Side-chain swaps in a minibinder against the toxin RelE

The starting design was a 75-residue helical minibinder, modelled with its first two helices lying against RelE, the toxin of a bacterial addiction module.

Target sequence: MAKEEKPIEFCGDSLDRLRAFPQAAKQDMGYQIGLVQAGLEPEDSRPMKTVGNGVYEIRVKDETGAYRTFYIAKRQEAIYILHCFQKKTEKTAPKDLALGKQRFKELPPEPSKSRQ

Starting binder sequence: YEEIRKETSNFLISALLDAKEKGNKKNFRIYLKFFKTFNKYKFLFSEGHISEKEAAKLLRKLLKEAKKVAKILSQ

Binder helix 1 ran along the target's N-terminal loop. R5 formed a salt bridge and S9 a hydrogen bond with target E5, while N10, I13 and L17 lay against the stretch from target K3 to E5. Helix 2 followed a target helix and the loop after it, with F28 on target L40, F35 on target G34 and L35, K36 and N39 on target Y31, and F43 across target Q23, K26 and Q27. At the far end, binder E47 paired with target K26, and H49, in a binder loop, hydrogen-bonded to target Q23.

All structures and changes in binding here were computed, not measured. Every swap was in the binder and was made on the best design so far.

1. The first design swapped E to K at position 2 and R to E at position 5, both in helix 1. It ranked far below the start for predicted binding. The model could no longer place the binder reliably. Position 2 had made no lasting contact, whereas R5 had paired with target E5, so turning that attraction into a repulsion was the likelier cause, though neither swap was tested alone.

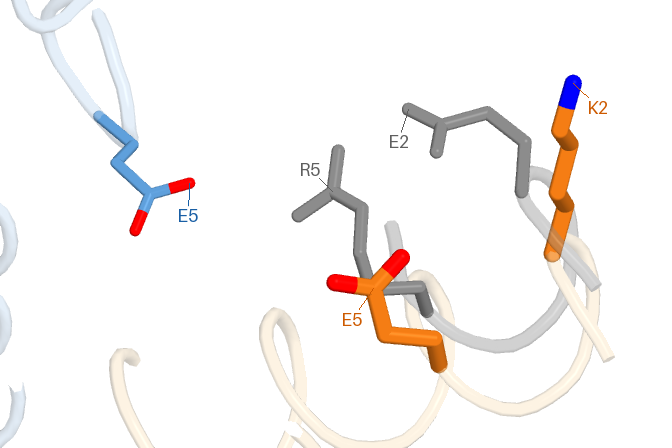
R to E at position 5 and E to K at position 2 are shown with target E5, with old side chains in gray, new ones in orange and target residues in blue. Here and below, any dashes link polar atoms that lie close in one sampled model; the text follows the consensus of the predictions, so the two can differ.

2. Next came N to H at position 39 and L to F at position 44, both in helix 2. The pair was predicted to make the binder hold the target better, and both were carried forward. N39 had rested on target Y31 alone, while H39 also reached target G34. Position 44 stayed off the target with either side chain. A flat ring may cover the surface beside a glycine better than a small amide does, but an indirect contribution from F44 could not be excluded.

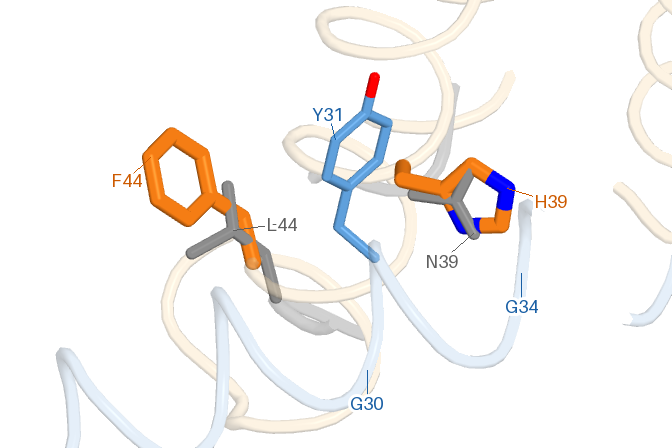
N to H at position 39 and L to F at position 44 are shown with target G30, Y31 and G34.

3. This design changed helix 2 with L to M at position 32, K to R at position 36 and F to Y at position 43. Relative to the best design so far, the predicted interaction was far weaker. M32 settled on target L35, R36 added a salt bridge to target E43, and Y43 kept the old packing while hydrogen-bonding to the backbone of target Q23. The only loss was between binder I13 and target E4, so the contacts did not explain so large a drop.

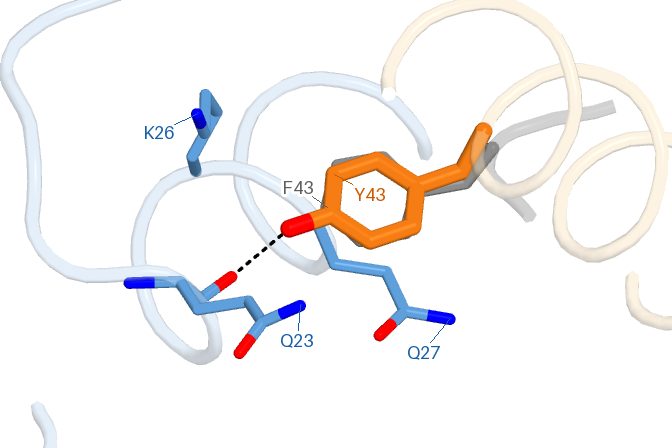
F to Y at position 43 is shown with target Q23, K26 and Q27.

4. R to L at position 5 was combined with L to H at position 32. Against the best design so far, this variant ranked much lower for predicted binding. L32 had only grazed the target, and H32 gained hydrogen bonds to target Y31. However, leucine could not replace the salt bridge from R5 to target E5, and binder S9 lost its hydrogen bond there too. Loosening helix 1 plausibly outweighed the gain, although burying a polar histidine may have had its own cost.

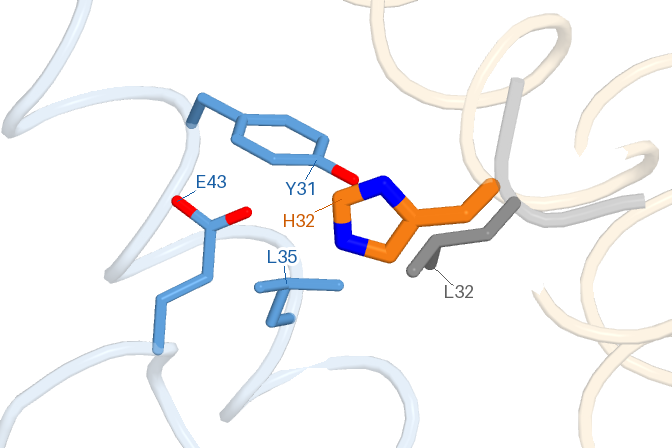
L to H at position 32 is shown with target Y31, L35 and E43.

5. A single swap followed, S to A at position 14 in helix 1. It was predicted to improve binding, and this became the best design so far. Both side chains merely brushed target K3, so the contacts offered no explanation. Alanine favors a helix more than serine does, which may have helped.

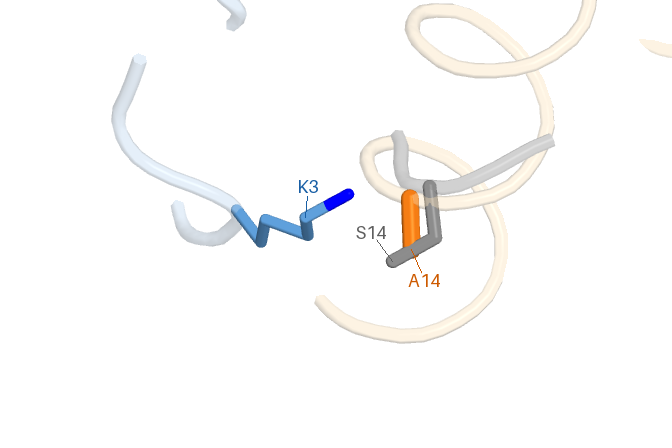
S to A at position 14 is shown with target K3.

6. This design made A to S at position 14, H to F at position 49 in the loop, and A to K at position 56 in helix 3. The modelled interaction grew stronger than in the best design so far, and all three were kept. H49 had by now only a glancing contact with target Q23, whereas F49 lay firmly against it. S14 still brushed target K3, and position 56 stayed out of the interface. Since the return to serine undid a favorable swap, the greasier ring at 49 seemed the likeliest source of the gain, though it was not isolated here.

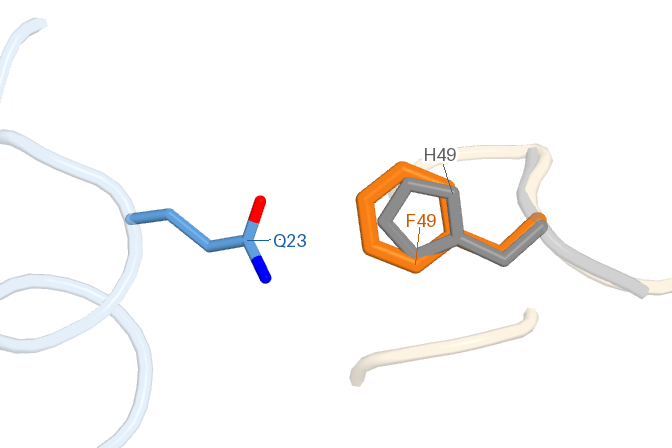
H to F at position 49 is shown with target Q23.

7. The swaps here were N to V at position 10, K to R at position 36 and H to Q at position 39. Benchmarked against the best design so far, the variant ranked lower for predicted binding. V10 stayed on target E4 but lost the asparagine's hydrogen bond to the backbone of target E5, and binder S9 also let go of that residue. Q39 gained a hydrogen bond to target E5, and new salt bridges appeared, including R36 to target E43. Such exposed pairs may have been worth less than the hydrogen bonds lost from helix 1.

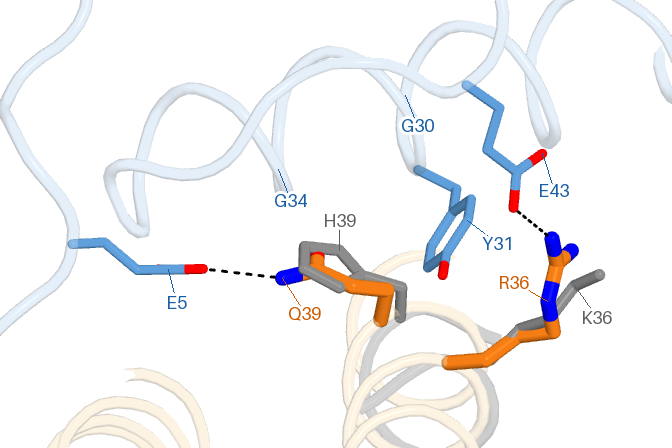
H to Q at position 39 and K to R at position 36 are shown with target E5, G30, Y31, G34 and E43.

8. L to Q at position 16, in helix 1, was tried alone. It was predicted to make binding far worse. L16 had been nestled against target L40, and with glutamine there no dependable binding arrangement emerged. This suggested that the spot needs a nonpolar partner, since an amide pressed against leucine gives up water without gaining hydrogen bonds.

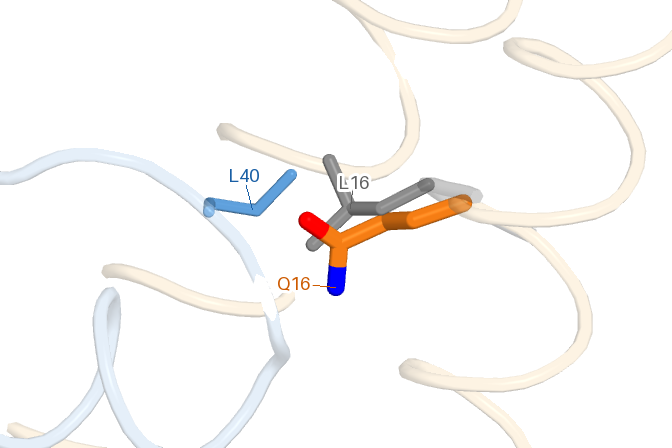
L to Q at position 16 is shown with target L40.

9. K to Y at position 20, in helix 1, came with F to V at position 49. Compared with the best design so far, the expected interaction was much weaker. The binder's placement became uncertain, leaving only the old contacts to go on. K20 had skimmed target G39 and L40, where a bulky ring may not have fitted, and valine was probably too short to replace F49 on target Q23.

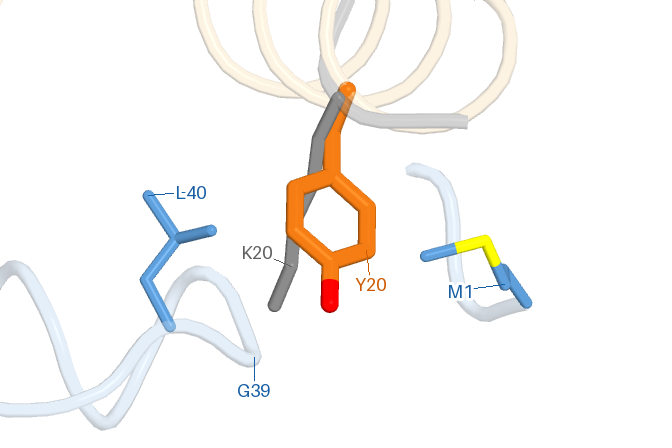
K to Y at position 20 is shown with target M1, G39 and L40, with the variant laid onto the earlier design's pose.

10. This design carried N to R at position 10, F to L at position 28 and H to Y at position 39. It placed below the best design so far in computed binding. R10 traded the hydrogen bond to the backbone of target E5 for a salt bridge with target E4. Y39 spread over target G30, Y31 and G34 and hydrogen-bonded to target E5. Meanwhile L28 fell short of target L40, and binder E47 lost its packing against target K26. Those losses apparently outweighed the additions, though no single swap could be blamed.

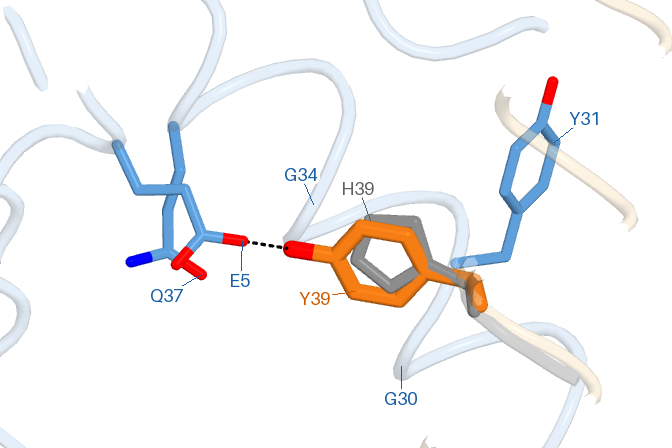
H to Y at position 39 is shown with target E5, G30, Y31, G34 and Q37.

11. R to Y at position 5, K to H at position 36 and F to K at position 43 went in together. The prediction was for far worse binding, with no trustworthy model of the complex. Tyrosine removed the charge that had paired with target E5, and histidine replaced the lysine lying on target Y31. K43 put a positive charge where a ring had rested against target K26. Any of these could have contributed.

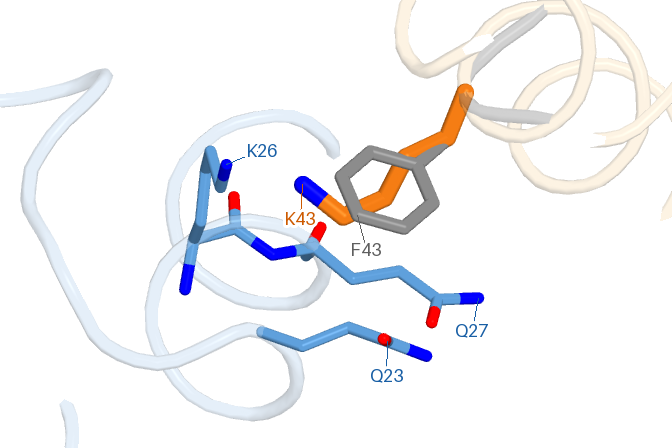
F to K at position 43 is shown with target Q23, K26 and Q27, with the variant overlaid on the earlier design's pose.

12. Next were R to K at position 5, A to K at position 15 and H to Q at position 39. Relative to the best design so far, they weakened the predicted interaction. K5 kept the charge but not the salt bridge to target E5, and S9 lost its hydrogen bond, although binder K42 picked up that glutamate. K15, in helix 1, stayed clear of the target, and Q39 remained on target Y31. Arginine's reach and forked tip therefore seemed to matter at position 5, beyond charge alone.

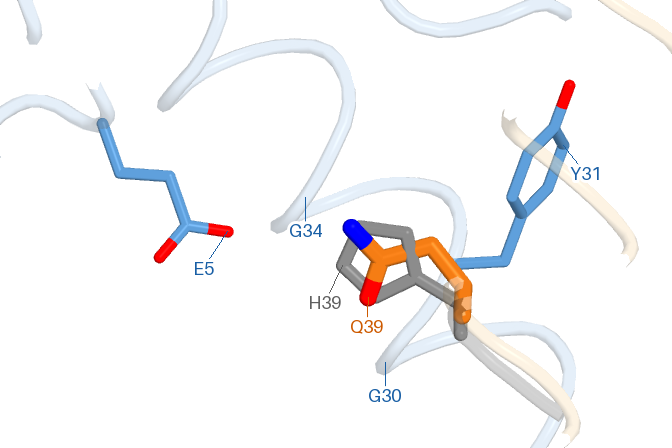
H to Q at position 39 is shown with target E5, G30, Y31 and G34.

13. F to S at position 49 was the only swap in this design. It ranked lower for predicted binding than the best design so far. The small, polar serine lost the contact with target Q23, and no other contact changed. This was direct support for the value of a large side chain in that loop.

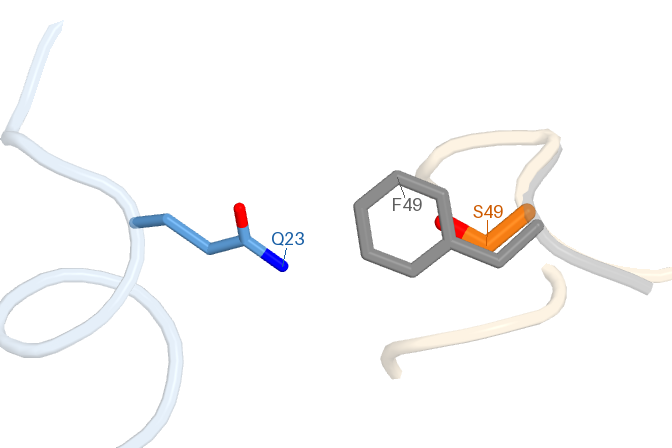
F to S at position 49 is shown with target Q23.

14. F to V at position 28 was paired with L to Y at position 32, one turn along helix 2. The resulting binder was expected to bind far worse. V28 no longer reached target L40, while Y32 leaned on target L35 and L40, and binder K20 also moved onto target L40. Covering that leucine from other directions apparently did not replace F28, though the larger residue at 32 may itself have been a poor fit.

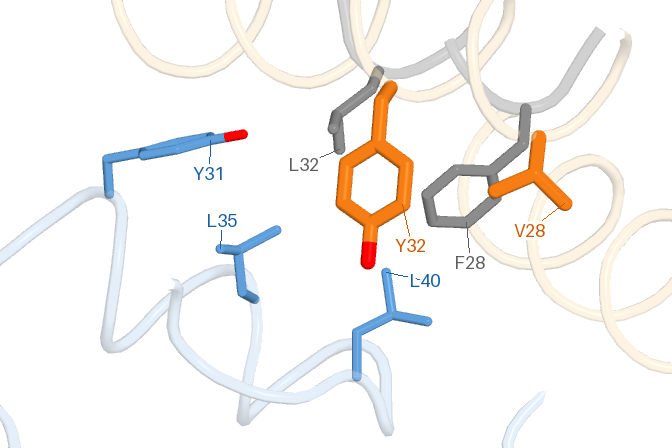
L to Y at position 32 and F to V at position 28 are shown with target Y31, L35 and L40.

15. This design combined K to E at position 36 with F to S at position 49. The computed interaction was weaker than in the best design so far. E36 still lay on target Y31 but brought a negative charge close to target E43, and S49 again missed target Q23. The serine alone had already lowered predicted binding, so any added cost from charge repulsion was unclear.

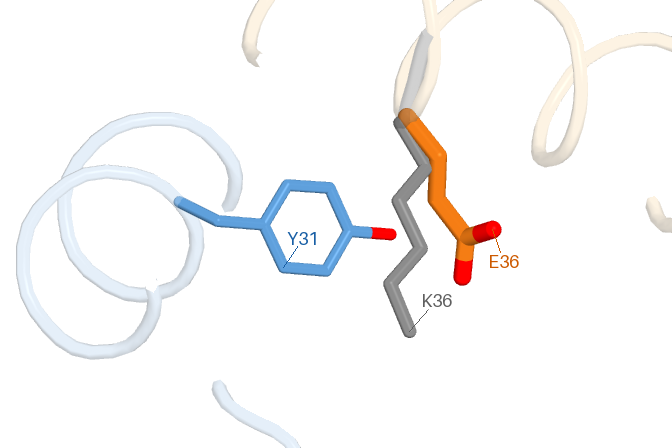
K to E at position 36 is shown with target Y31.

16. The swaps were S to E at position 14, F to E at position 28 and E to W at position 47. Set against the best design so far, the variant ranked far lower for predicted binding. It found no convincing position on the target. E28 offered a charge to the nonpolar target L40, and W47 could not keep the salt bridge to target K26. Both looked more damaging than the change at 14, which had only grazed target K3.

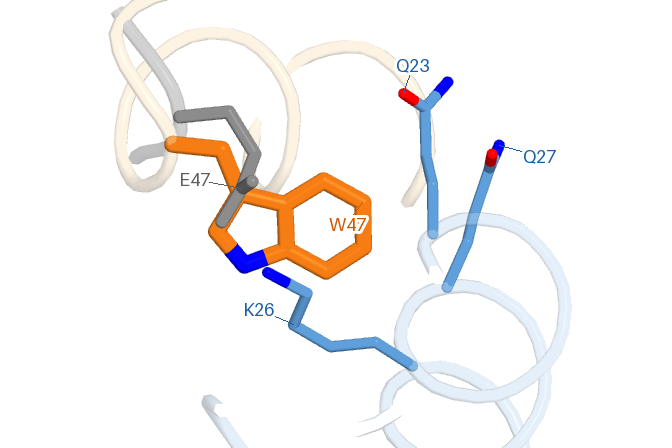
E to W at position 47 is shown with target Q23, K26 and Q27, with the variant superimposed on the earlier design's pose.

17. L to V at position 17 came with F to H at both positions 43 and 49. Together they were predicted to make binding much worse. V17 touched target K3 instead of target M1 and L40. H43 stayed on target K26 and Q27 but exchanged packing on target Q23 for a hydrogen bond, and H49 hardly reached that residue. Binder I13 also slipped off target E4, and binder F35 off target A38. Smaller or more polar side chains seemed to have loosened the fit at both ends.

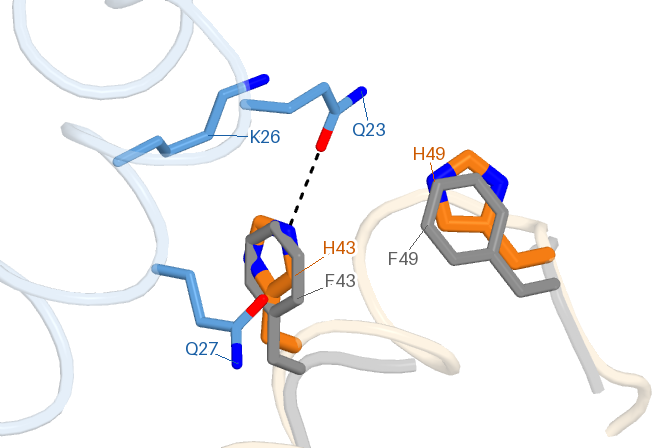
F to H at positions 43 and 49 is shown with target Q23, K26 and Q27.

18. K to L at position 36 was combined with F to S at position 49. Relative to the best design so far, the modelled interaction was far weaker, and the binder could not be placed with confidence. The drop exceeded that for S49 alone, which pointed to an added cost from L36, at least in this pairing. A branched leucine may not lie along target Y31 as a flexible lysine does.

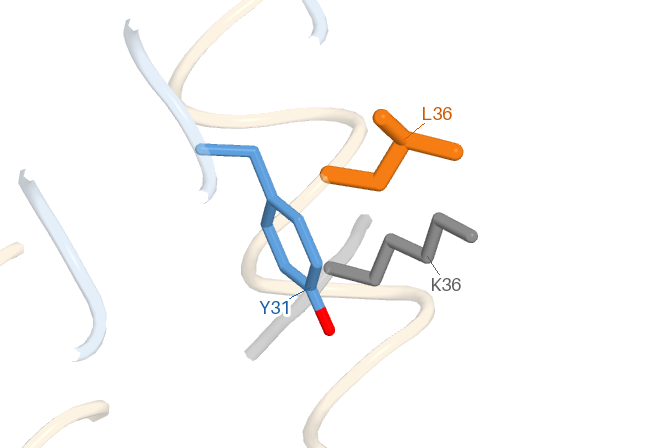
K to L at position 36 is shown with target Y31.

The best overall was design 6, which ranked far above the start for predicted binding and had a confidently modelled interface. It carried N to H at position 39, L to F at position 44, H to F at position 49 and A to K at position 56, with position 14 back at its original serine.

Final binder sequence: YEEIRKETSNFLISALLDAKEKGNKKNFRIYLKFFKTFHKYKFFFSEGFISEKEAKKLLRKLLKEAKKVAKILSQ

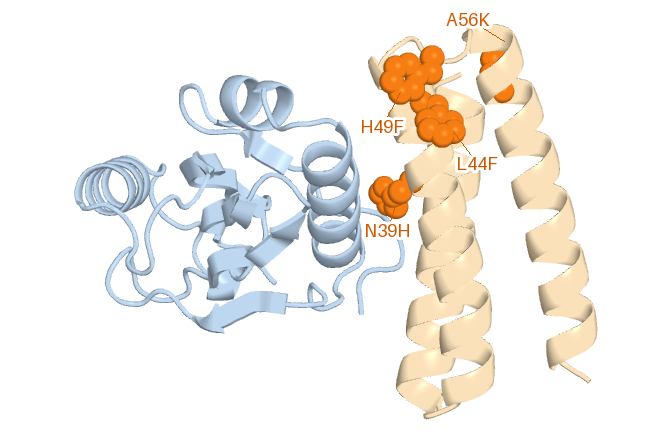
The whole final complex is shown with the target in pale blue, the binder in pale orange and the side chains that differ from the start as orange spheres.

The predictions favored a polar grip on the target's N-terminal loop, with binder R5, S9 and N10 holding target E5 and I13 lying alongside. Around target L40 they favored large nonpolar side chains, namely binder L16, L17 and F28. Along the target helix, the preferred design had binder F35 over target G34, L35 and A38, with a flexible K36 and the ring of H39 on target Y31. Binder F43 and F49 covered the region around target Q23, and the acidic E47 paired with target K26. Single swaps supported L16 and F49, while the other preferences were inferred from combined swaps or from contacts alone.

The predictions argued against replacing binder R5, even with lysine, against polar or smaller side chains facing target L40, and against shrinking F49. Every design that altered binder L32, K36 or F43 also fell back, though always with other swaps present. Extra hydrogen bonds and salt bridges repeatedly failed to improve predicted binding when existing packing or the hold on target E5 was lost along the way.